# A Nanobody for the Molybdenum-Binding Protein HTH Domain

Here is the chemical problem. This helical surface offers a binder small side chains, which leave little to grip, and beside them charged groups of both signs. A good partner has to fill the shallow greasy ground and still put the right charge in the right place.

The target is the helix-turn-helix (HTH) domain of a molybdenum-binding protein from Desulfovibrionaceae. The binder is a nanobody, a single antibody domain that reaches its target mostly through three loops, CDR1 to CDR3. Everything you will see, structures and outcomes alike, is computed in silico from how a model rates the interface; nothing is measured.

Target sequence: MKQERFKLRLKLWIDADGENAFGPGSAALLKGVEETGSLAGAARALGMSYRAAWGRVRKIEARLGEAVLRKRGGNKAGYELTARGHAMLVAYEALFEEMDTLAQARFQELFASPESAGRVRDE

Starting nanobody: QVQLVESGGGLVQAGDSLRLSCAASGRTFFALRMGWFRQAPGKERERVASIIRFWFNPDYADSVKGRFTISRDNAKRTLYLQMNTLKPEDTAVYYCAANWGGKYEYWGQGTQVTVSS

Co-folded model of the target and the binder:
């Protein structure tokens, strides 16, 4: 296999009652809100319109049955994650990183040597 | 403290390949978006490639699409730029950067790439 020609991509998403509830786009959007303090900032970071970002938030909340964003308290502008939104993001981050690390390692093992699925000792 | 350190630059000939590495320390590796930028003499710094955590649709400048590939190694906390089919026009100082808080706030010191004919 030509070096650098083939790359493994992993996509993970979680269904609720047969519907996509939380996946890569949802995680990235919530992370963007955490980092920027606003949905507009998150949308800009992801290359999506504010309307599209809001639509995705509404889908997440509908599937979870509870809010994942709330307005910042007091006179502050912008949005912050709810406790539920934060918990979902943290759990997804951990799951994605663990599975991606495993998948990348197995990809290198299974596709790096045409003679073998396992490691070849170099002497 | 320096939190991003580039390496892997050098002098190569047109058509050659190079892989740049960016070692990240602290929280910079976990920024939502990280990227590679370059600056040629007398020119403004330009975005070369960027990648979002979890999202596998990296964004590339038109001039490098199909030739350059951005990637991450989570175990090594390292961002890579694989540069294939290098051209003299790719000659520049290449910078690793992390977008934290909506801006690219963290930058490496840069690594020189020089592509001769």
């Amino acid at each position: 296999m030509k070096q650098e020609r083939f790359k493994l991509r992993l996509k993970l998403w979680i269904d609720a009652d047969g519907e996509n509830a939380f996946g890569p786009g949802s995680a990235a959007l919530l992370k963007g809100v955490e980092e920027t303090g606003s949905l507009a900032g998150a949308a800009r970071a992801l290359g999506m319109s504010y309307r599209a970002a809001w639509g995705r938030v509404r889908k997440i909340e509908a599937r979870l049955g509870e809010a994942v964003l709330r307005k910042r308290g007091g006179n502050k502008a912008g949005y912050e994650l709810t406790a539920r939104g934060h918990a979902m993001l943290v759990a997804y981050e951990a799951l994605f990183e663990e599975m991606d690390t495993l998948a990348q390692a197995r990809f290198q093992e299974l596709f790096a040597s045409p003679e073998s699925a396992g490691r070849v000792r170099d002497e | 403290q320096v939190q991003l350190v580039e390496s892997g630059g050098g002098l190569v000939q047109a058509g050659d390949s190079l892989r740049l590495s960016c070692a990240a320390s602290g929280r910079t590796f976990f920024a939502l978006r990280m990227g590679w930028f370059r600056q040629a003499p007398g020119k403004e710094r330009e975005r070369v490639a960027s990648i979002i955590r979890f999202w596998f649709n990296p964004d590339y400048a038109d001039s490098v699409k199909g030739r350059f590939t951005i990637s991450r190694d989570n175990a090594k906390r390292t961002l890579y730029l694989q540069m294939n089919t290098l051209k003299p026009e790719d000659t520049a100082v290449y910078y690793c950067a992390a977008n934290w808080g909506g801006k690219y706030e963290y930058w490496g010191q840069g690594t020189q790439v020089t592509v001769s004919s």

Residues are numbered straight along each chain. On the target, Pro24, Ala27, Ala28 and Lys31 lie on one helix, Tyr92, Glu93, Phe96 and Glu97 on another, and Arg9 and Lys11 in a loop nearby. The starting nanobody is our first reference, and the model cannot place it on the target with confidence, so its own contacts can't be read.

## Phe56Asp

We begin in CDR2, where Phe56Asp swaps a large aromatic for a small acid. The interaction made by the Phe56Asp variant is predicted to keep the strength of the reference, more or less. Asp56 is modelled in a salt bridge with the target's Arg9, packing on it and adding a backbone hydrogen bond. Opposite charges suit each other, yet the contacts don't say why this brings no gain. The starting design stays the reference.

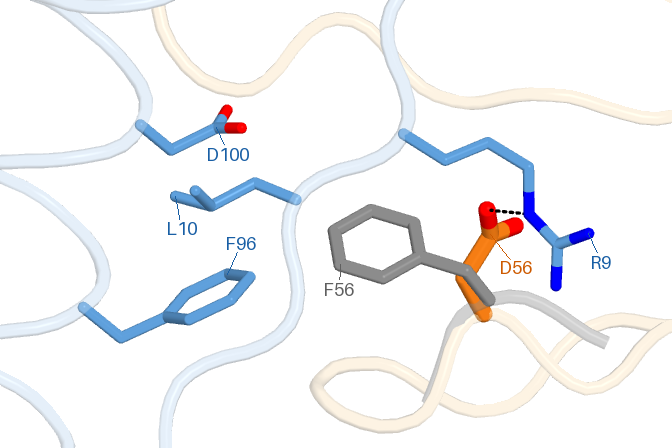
Close-up of Phe56Asp, with the old side chain in gray, the new one in orange, and the target's Arg9, Leu10, Phe96 and Asp100 in blue. Dashes in these pictures mark polar contacts in a single prediction; the text counts only contacts that most of the models share.

## Ala31Thr/Phe54Ser

Two mutations arrive together: Ala31Thr in CDR1 and Phe54Ser in CDR2. Introduce Ala31Thr/Phe54Ser and what you get is a predicted decline in binding. Neither residue has a readable contact before or after, so the structure offers no explanation. Serine does give up the whole aromatic surface of Phe54, which may matter, but the pair can't be split here. The reference is unchanged.

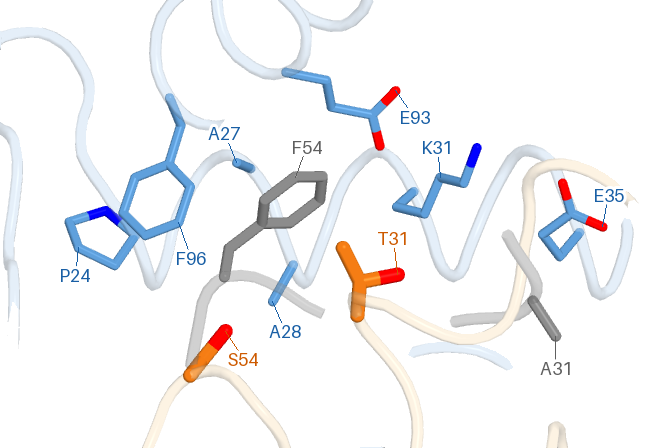
Close-up of Phe54Ser and Ala31Thr, with the target's Pro24, Ala27, Ala28, Lys31, Glu35, Glu93 and Phe96.

## Pro58Arg

Pro58Arg sits at the far end of CDR2 and replaces a rigid ring with a long, positively charged chain. Predicted affinity of the binder for the target following Pro58Arg, with the starting design as reference, decreases. No contact can be read at position 58 in either version. Losing proline's stiffness is one possible cost, but that is only an inference. The starting design remains in place.

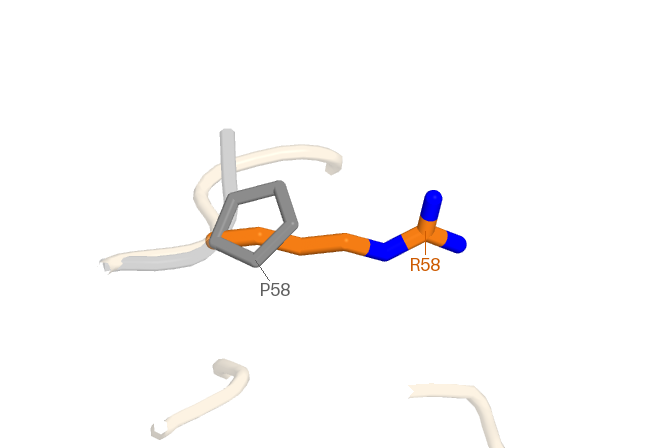
Close-up of Pro58Arg, with the old binder laid onto the new pose and no target residue near enough to be drawn.

## Leu32Ala

Back to CDR1, where Leu32Ala trims a greasy side chain to a stub. Per the model, binding after Leu32Ala, relative to the reference, moves downward. Again there is no reliable contact on either side of the change. Alanine has less nonpolar surface to offer, which would fit the result without proving it. We keep the starting design.

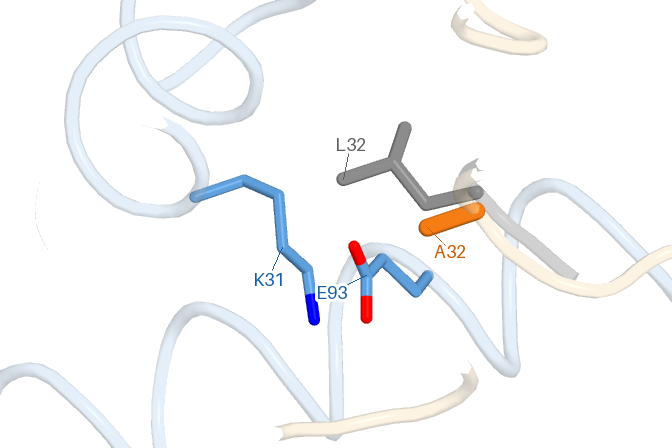
Close-up of Leu32Ala, with the old binder laid onto the new pose and the target's Lys31 and Glu93.

## Phe56Gly

Position 56 returns, this time with no side chain at all: Phe56Gly. The interaction made by the Phe56Gly variant is predicted to lose strength against the reference. The model gives neither Phe56 nor Gly56 a trustworthy contact, so the cause stays open. Removing a large aromatic surface is the obvious suspect. The reference still hasn't moved.

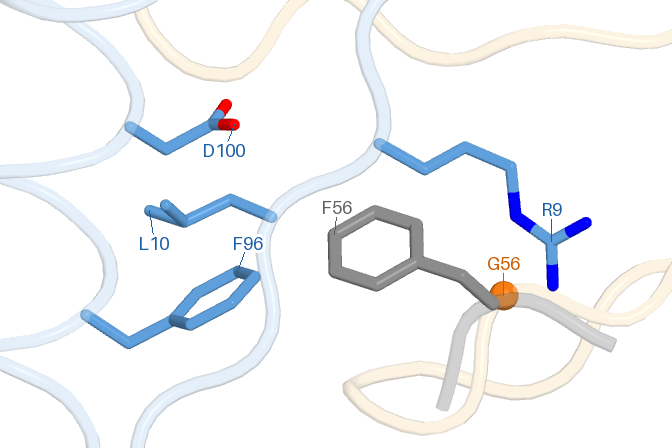
Close-up of Phe56Gly, with the target's Arg9, Leu10, Phe96 and Asp100.

## Phe30Ser/Phe56Gly

Now the same glycine comes with a partner in CDR1: Phe30Ser/Phe56Gly. Introduce the two and what you get is a predicted improvement in binding. The pose becomes readable, with Ser30 making a backbone hydrogen bond to the target's Lys31 and Gly56 only grazing Arg9 and Lys11. Since Phe56Gly alone fell short, Phe30Ser appears to make the difference when Gly56 is present; by itself, it is untested. A small polar serine plausibly sits more easily beside a charged lysine than a bulky phenylalanine does. This double mutant becomes the new reference.

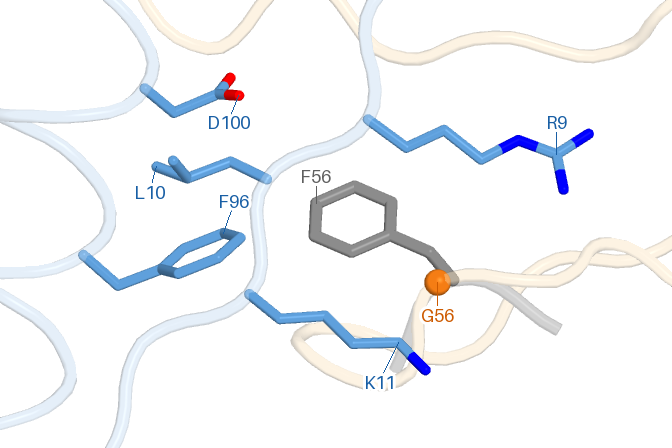
Close-up of Phe56Gly from the double mutant, with the target's Arg9, Leu10, Lys11, Phe96 and Asp100.

## Arg33Ile

Arg33Ile, also in CDR1, exchanges a charged side chain for a greasy one. Predicted affinity of the binder for the target following Arg33Ile, with the double mutant as reference, decreases sharply. In the reference, the Arg33 side chain hydrogen-bonds to the backbone of the target's Ala45. Isoleucine's side chain can't make that bond, which is the likely cost in this version of the binder, and the confident pose goes too. The Ser30/Gly56 reference stands.

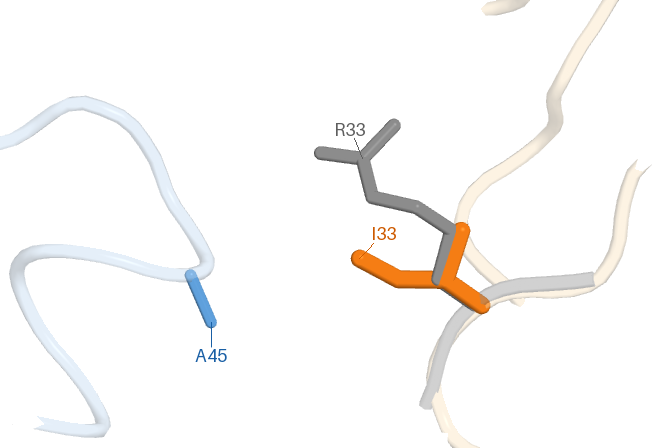
Close-up of Arg33Ile, with the variant laid onto the earlier design's pose and the target's Ala45.

## Arg53His

Look next at CDR2, where Arg53His replaces a long, firmly charged side chain with a shorter ring. Per the model, binding after Arg53His, relative to the reference, moves steeply downward. Arg53 packs on the target's Glu93 and forms salt bridges with Glu93 and Glu97, while tolerating the like charge of Lys31 close by. With His53, no dependable contact remains. Histidine is mostly neutral near physiological pH, so it probably answers those two acids poorly. The reference is kept.

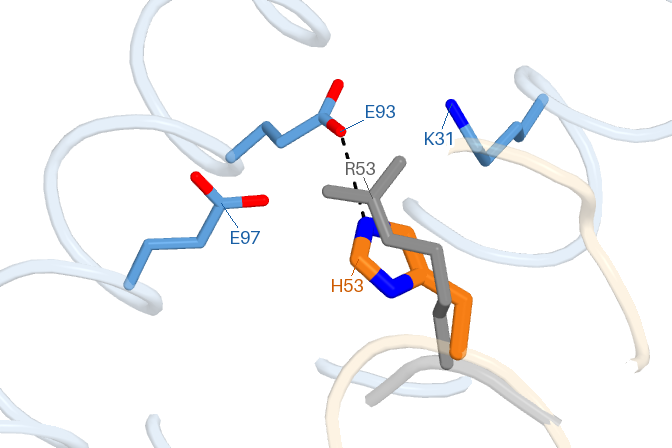
Close-up of Arg53His, with the target's Lys31, Glu93 and Glu97.

## Arg53Thr/Asn57Arg

This mutant takes the arginine away from position 53 and puts one at 57: Arg53Thr/Asn57Arg. The interaction made by the Arg53Thr/Asn57Arg variant is predicted to lose a great deal of strength against the reference. Two things were in place before: the Arg53 salt bridges to Glu93 and Glu97, and a hydrogen bond from Asn57 to the target's Arg9. Neither survives in a pose we can trust. Threonine carries no charge to offer the glutamates, but with both positions changed the blame can't be divided. We stay with the reference.

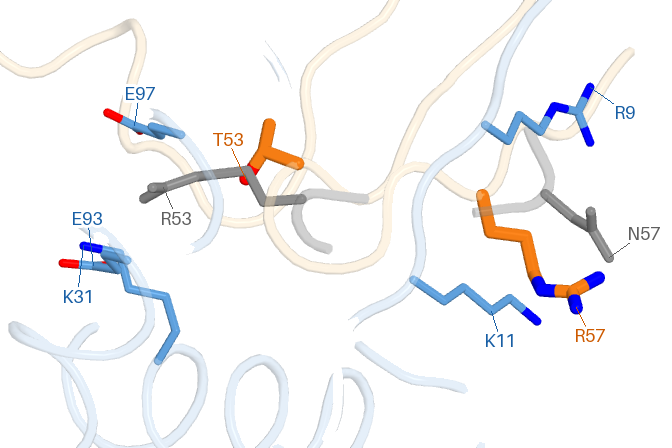
Close-up of Arg53Thr and Asn57Arg, with the variant laid onto the earlier design's pose and the target's Arg9, Lys11, Lys31, Glu93 and Glu97.

## Asn57Arg

Here is Asn57Arg by itself, with Arg53 left alone. Introduce it and what you get is a large predicted decline in binding. So this mutation is enough to do serious harm in this background. Asn57 had its hydrogen bond to the target's Arg9, and no confident contact replaces it. The lost bond is the likely reason, since another positive charge is a poor substitute partner for Arg9. The reference holds.

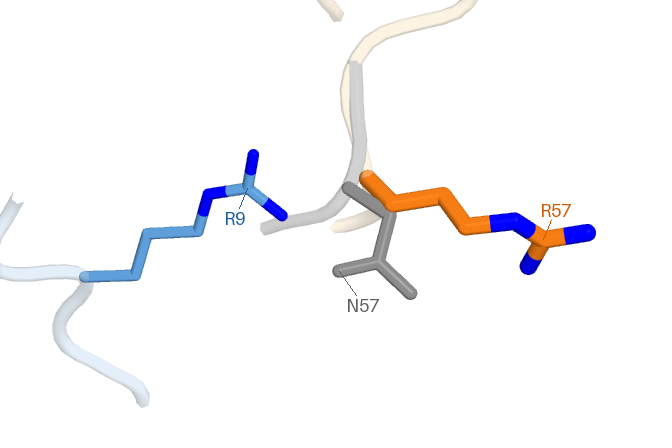
Close-up of Asn57Arg, with the variant laid onto the earlier design's pose and the target's Arg9.

## Leu32Ile

Leu32Ile is about as gentle as a mutation looks on paper: same atoms, same greasiness, different branching. Predicted affinity of the binder for the target following Leu32Ile, with the same reference, decreases by a wide margin. Leu32 packs on the target's Ala28, Lys31 and Leu46, and its backbone hydrogen-bonds to Glu35. All of that drops out of confident view with Ile32. Greasiness is matched, so the shape of the side chain presumably matters here. Leu32 stays, and so does the reference.

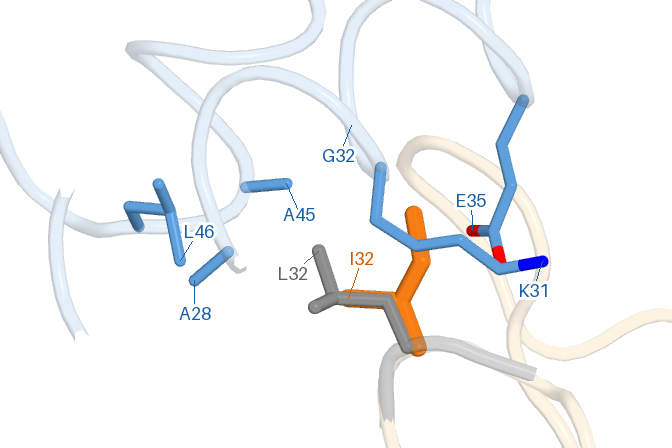
Close-up of Leu32Ile, with the variant laid onto the earlier design's pose and the target's Ala28, Lys31, Gly32, Glu35, Ala45 and Leu46.

## Pro58Ile

At the end of CDR2, Pro58Ile keeps a nonpolar side chain but opens proline's ring. Per the model, binding after Pro58Ile, relative to the reference, moves far downward. Pro58 packs on the target's Arg9, and Ile58 has no contact we can rely on. Isoleucine is greasy too, so the loss may come from proline's rigidity instead. The reference is still the Ser30/Gly56 double mutant.

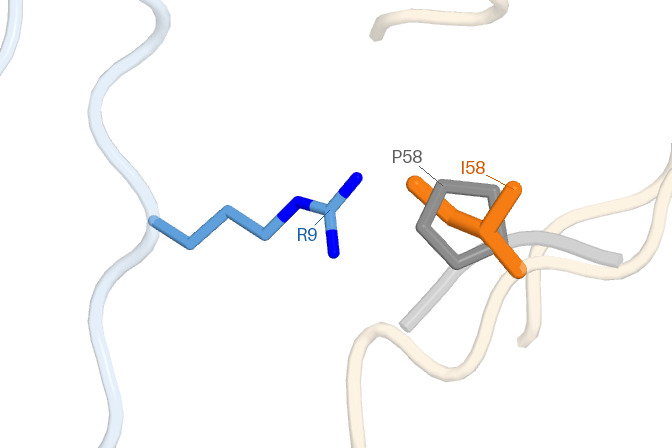
Close-up of Pro58Ile, with the variant laid onto the earlier design's pose and the target's Arg9.

## Trp55Leu

In the middle of CDR2, Trp55Leu trades the largest side chain for a mid-sized greasy one. The interaction made by the Trp55Leu variant is predicted to gain strength over the reference. Trp55 packs on the target's Gly25, Ala28 and Leu46; Leu55 packs on Pro24 and Ala28 instead. The list of neighbors doesn't grow, so a plausible reading is that a more compact side chain suits this ground of small residues. Leu55 joins Ser30 and Gly56 in the new reference.

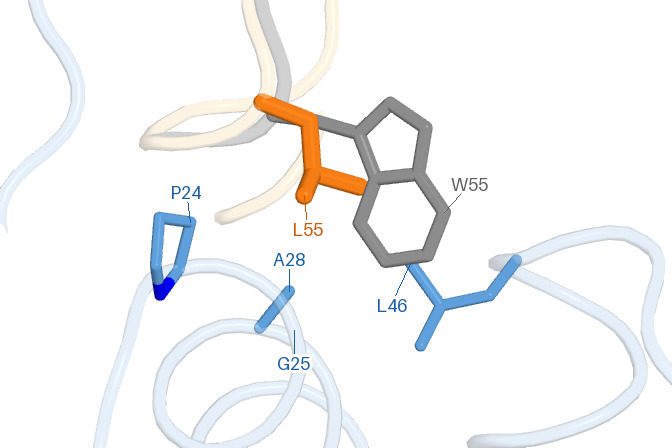
Close-up of Trp55Leu, with the target's Pro24, Gly25, Ala28 and Leu46.

## Arg53Ser

Position 53 comes up again, now as Arg53Ser, a small neutral side chain. Introduce Arg53Ser and what you get is a predicted decline in binding. Arg53 packs on the target's Glu93 and holds a salt bridge with it, near Lys31. Ser53 merely brushes Ala28, although the neighboring Phe54 picks up packing on Lys31. That gain evidently doesn't make up for a lost salt bridge, the likeliest cost. The reference keeps its arginine.

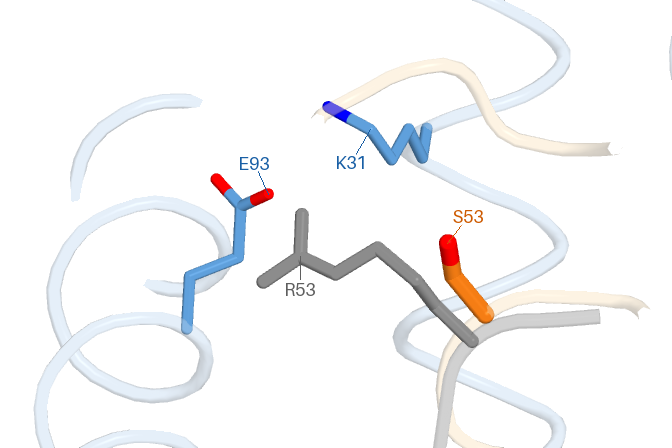
Close-up of Arg53Ser, with the target's Lys31 and Glu93.

## Leu55Tyr/Gly102Thr

This mutant pairs Leu55Tyr in CDR2 with Gly102Thr in CDR3. Predicted affinity of the binder for the target following Leu55Tyr/Gly102Thr, against the Leu55 reference, decreases. Tyr55 packs on the target's Gly25, Ala28 and Leu46, the same three residues that Trp55 used. Gly102 had a faint touch on Glu35, and Thr102 has equally faint ones on Thr36 and Arg44. A bulky aromatic may again fit poorly at 55, but the two mutations aren't separated. Leu55 and Gly102 are retained.

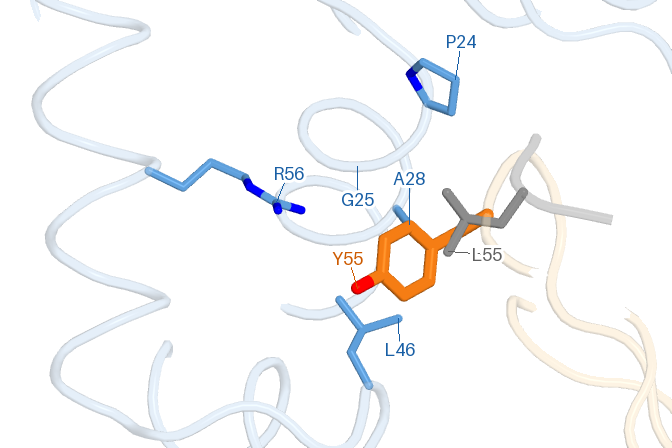
Close-up of Leu55Tyr, with the target's Pro24, Gly25, Ala28, Leu46 and Arg56.

## Arg33Ile in the Leu55 background

We have met Arg33Ile before, but the binder around it has changed. Per the model, binding after Arg33Ile, relative to the current reference, moves upward. In this background Arg33 only packs on the target's Ala45, with no hydrogen bond to its backbone, and Ile33 packs on the same alanine. With no such bond to lose, a nonpolar side chain is probably the better match for a nonpolar neighbor. Ile33 is carried forward, together with Ser30, Leu55 and Gly56.

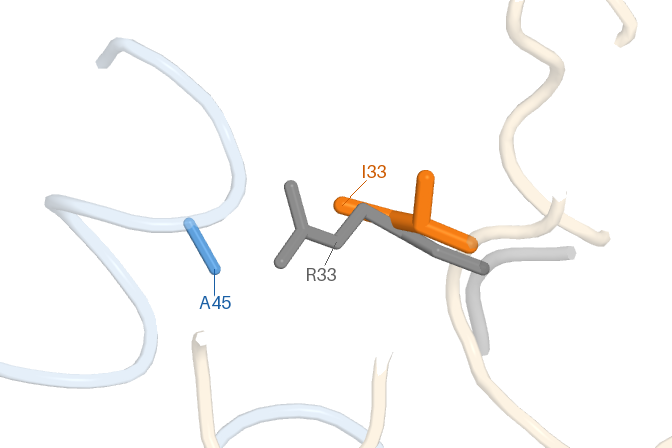
Close-up of Arg33Ile, with the target's Ala45.

## Glu105Ala

Over in CDR3, Glu105Ala removes an acidic side chain. The interaction made by the Glu105Ala variant is predicted to keep roughly the strength of the reference. Neither Glu105 nor Ala105 has a steady contact with the target, so a flat result is what you'd expect. The reference keeps Glu105.

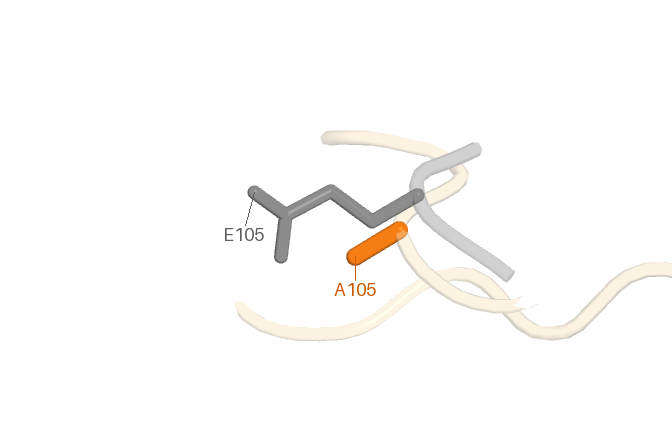
Close-up of Glu105Ala, with no target residue near enough to be drawn.

## Asn57Arg/Glu105Ala

The same CDR3 mutation now travels with one we know from CDR2: Asn57Arg/Glu105Ala. Introduce the pair and what you get is essentially no predicted shift in binding. In this reference Asn57 only skims the target's Arg9 and Lys11, without the earlier hydrogen bond, and Arg57 skims Arg9 and Leu46. Position 105 is out of reach either way. With so little contact at stake, arginine probably has little to disrupt. The reference does not change.

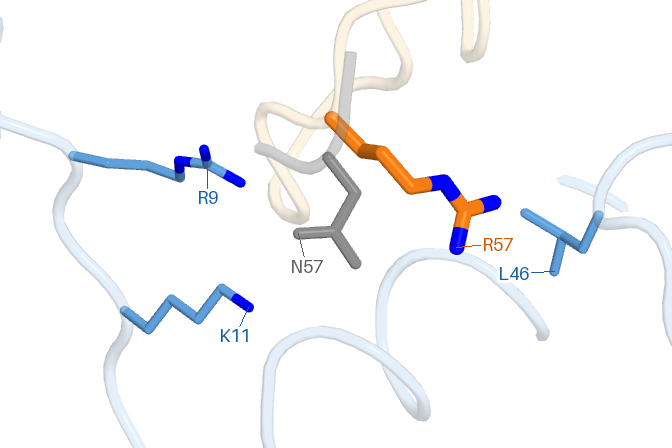
Close-up of Asn57Arg, with the target's Arg9, Lys11 and Leu46.

## Phe54Tyr

Phe54Tyr, in CDR2, adds a single hydroxyl group to an aromatic ring. Predicted affinity of the binder for the target following Phe54Tyr, with the Ile33 mutant as reference, decreases. Both Phe54 and Tyr54 pack on the target's Pro24, Ala27, Ala28, Tyr92, Glu93 and Phe96, and Asn57 even regains a hydrogen bond to Arg9. So the contacts don't explain the drop. A polar hydroxyl in mostly nonpolar surroundings is a possible cost. Phe54 remains.

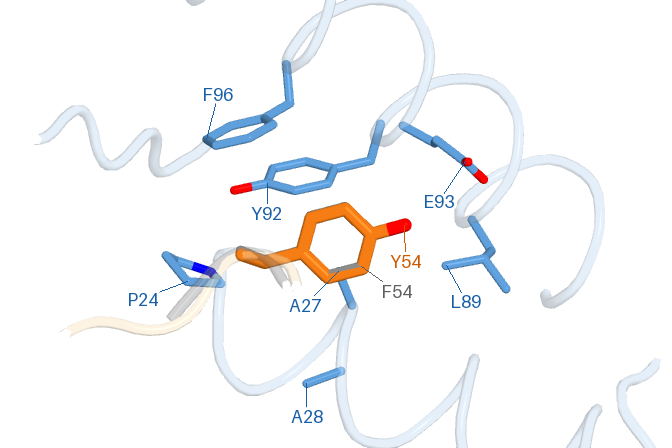
Close-up of Phe54Tyr, with the target's Pro24, Ala27, Ala28, Leu89, Tyr92, Glu93 and Phe96.

## The design we end with

The overall best is the last reference: the starting nanobody plus Phe30Ser, Arg33Ile, Trp55Leu and Phe56Gly. Its predicted binding is far better than the start's, and the model is moderately confident in its interface.

Final nanobody: QVQLVESGGGLVQAGDSLRLSCAASGRTFSALIMGWFRQAPGKERERVASIIRFLGNPDYADSVKGRFTISRDNAKRTLYLQMNTLKPEDTAVYYCAANWGGKYEYWGQGTQVTVSS

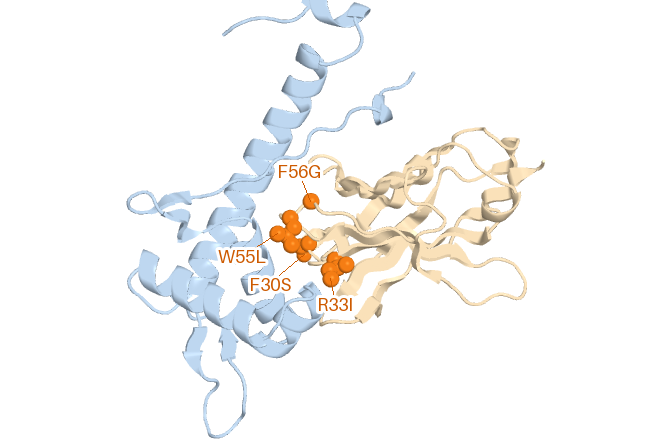
The whole final complex, with the target in pale blue, the binder in pale orange, and the side chains that differ from the start as orange spheres.

## What this target wants from a binder

The predictions favor a CDR2 that carries most of the load. At 53 they favor arginine, reaching the target's Glu93 and Glu97; histidine and serine both lose ground, as does threonine alongside Asn57Arg. At 54 they favor a plain phenylalanine among Pro24, Ala27, Ala28, Tyr92 and Phe96. Tyrosine does worse there, and so does serine, though that came with Ala31Thr.

At 55, compact and greasy beats tryptophan, and tyrosine gives no sign of helping, with the caveat that it was paired with Gly102Thr. Keep proline at 58, where neither arginine nor isoleucine serves.

In CDR1, leucine at 32 looks hard to replace: alanine and isoleucine both fall short. Position 33 depends on its surroundings. Isoleucine suits Ala45 in the final background, but not where arginine holds a hydrogen bond to that residue's backbone. Glycine at 56 is favored alongside Ser30, not with Phe30, and in the final model its backbone hydrogen-bonds to Arg9. Asn57 also depends on context, mattering most when it bonds to Arg9.

So the predictions favor positive charge toward the glutamates, compact nonpolar side chains over the small residues, and caution about giving up a hydrogen bond already in place. Glu105, out of contact, seems free to vary. Whether any of these nanobodies really binds is still unknown.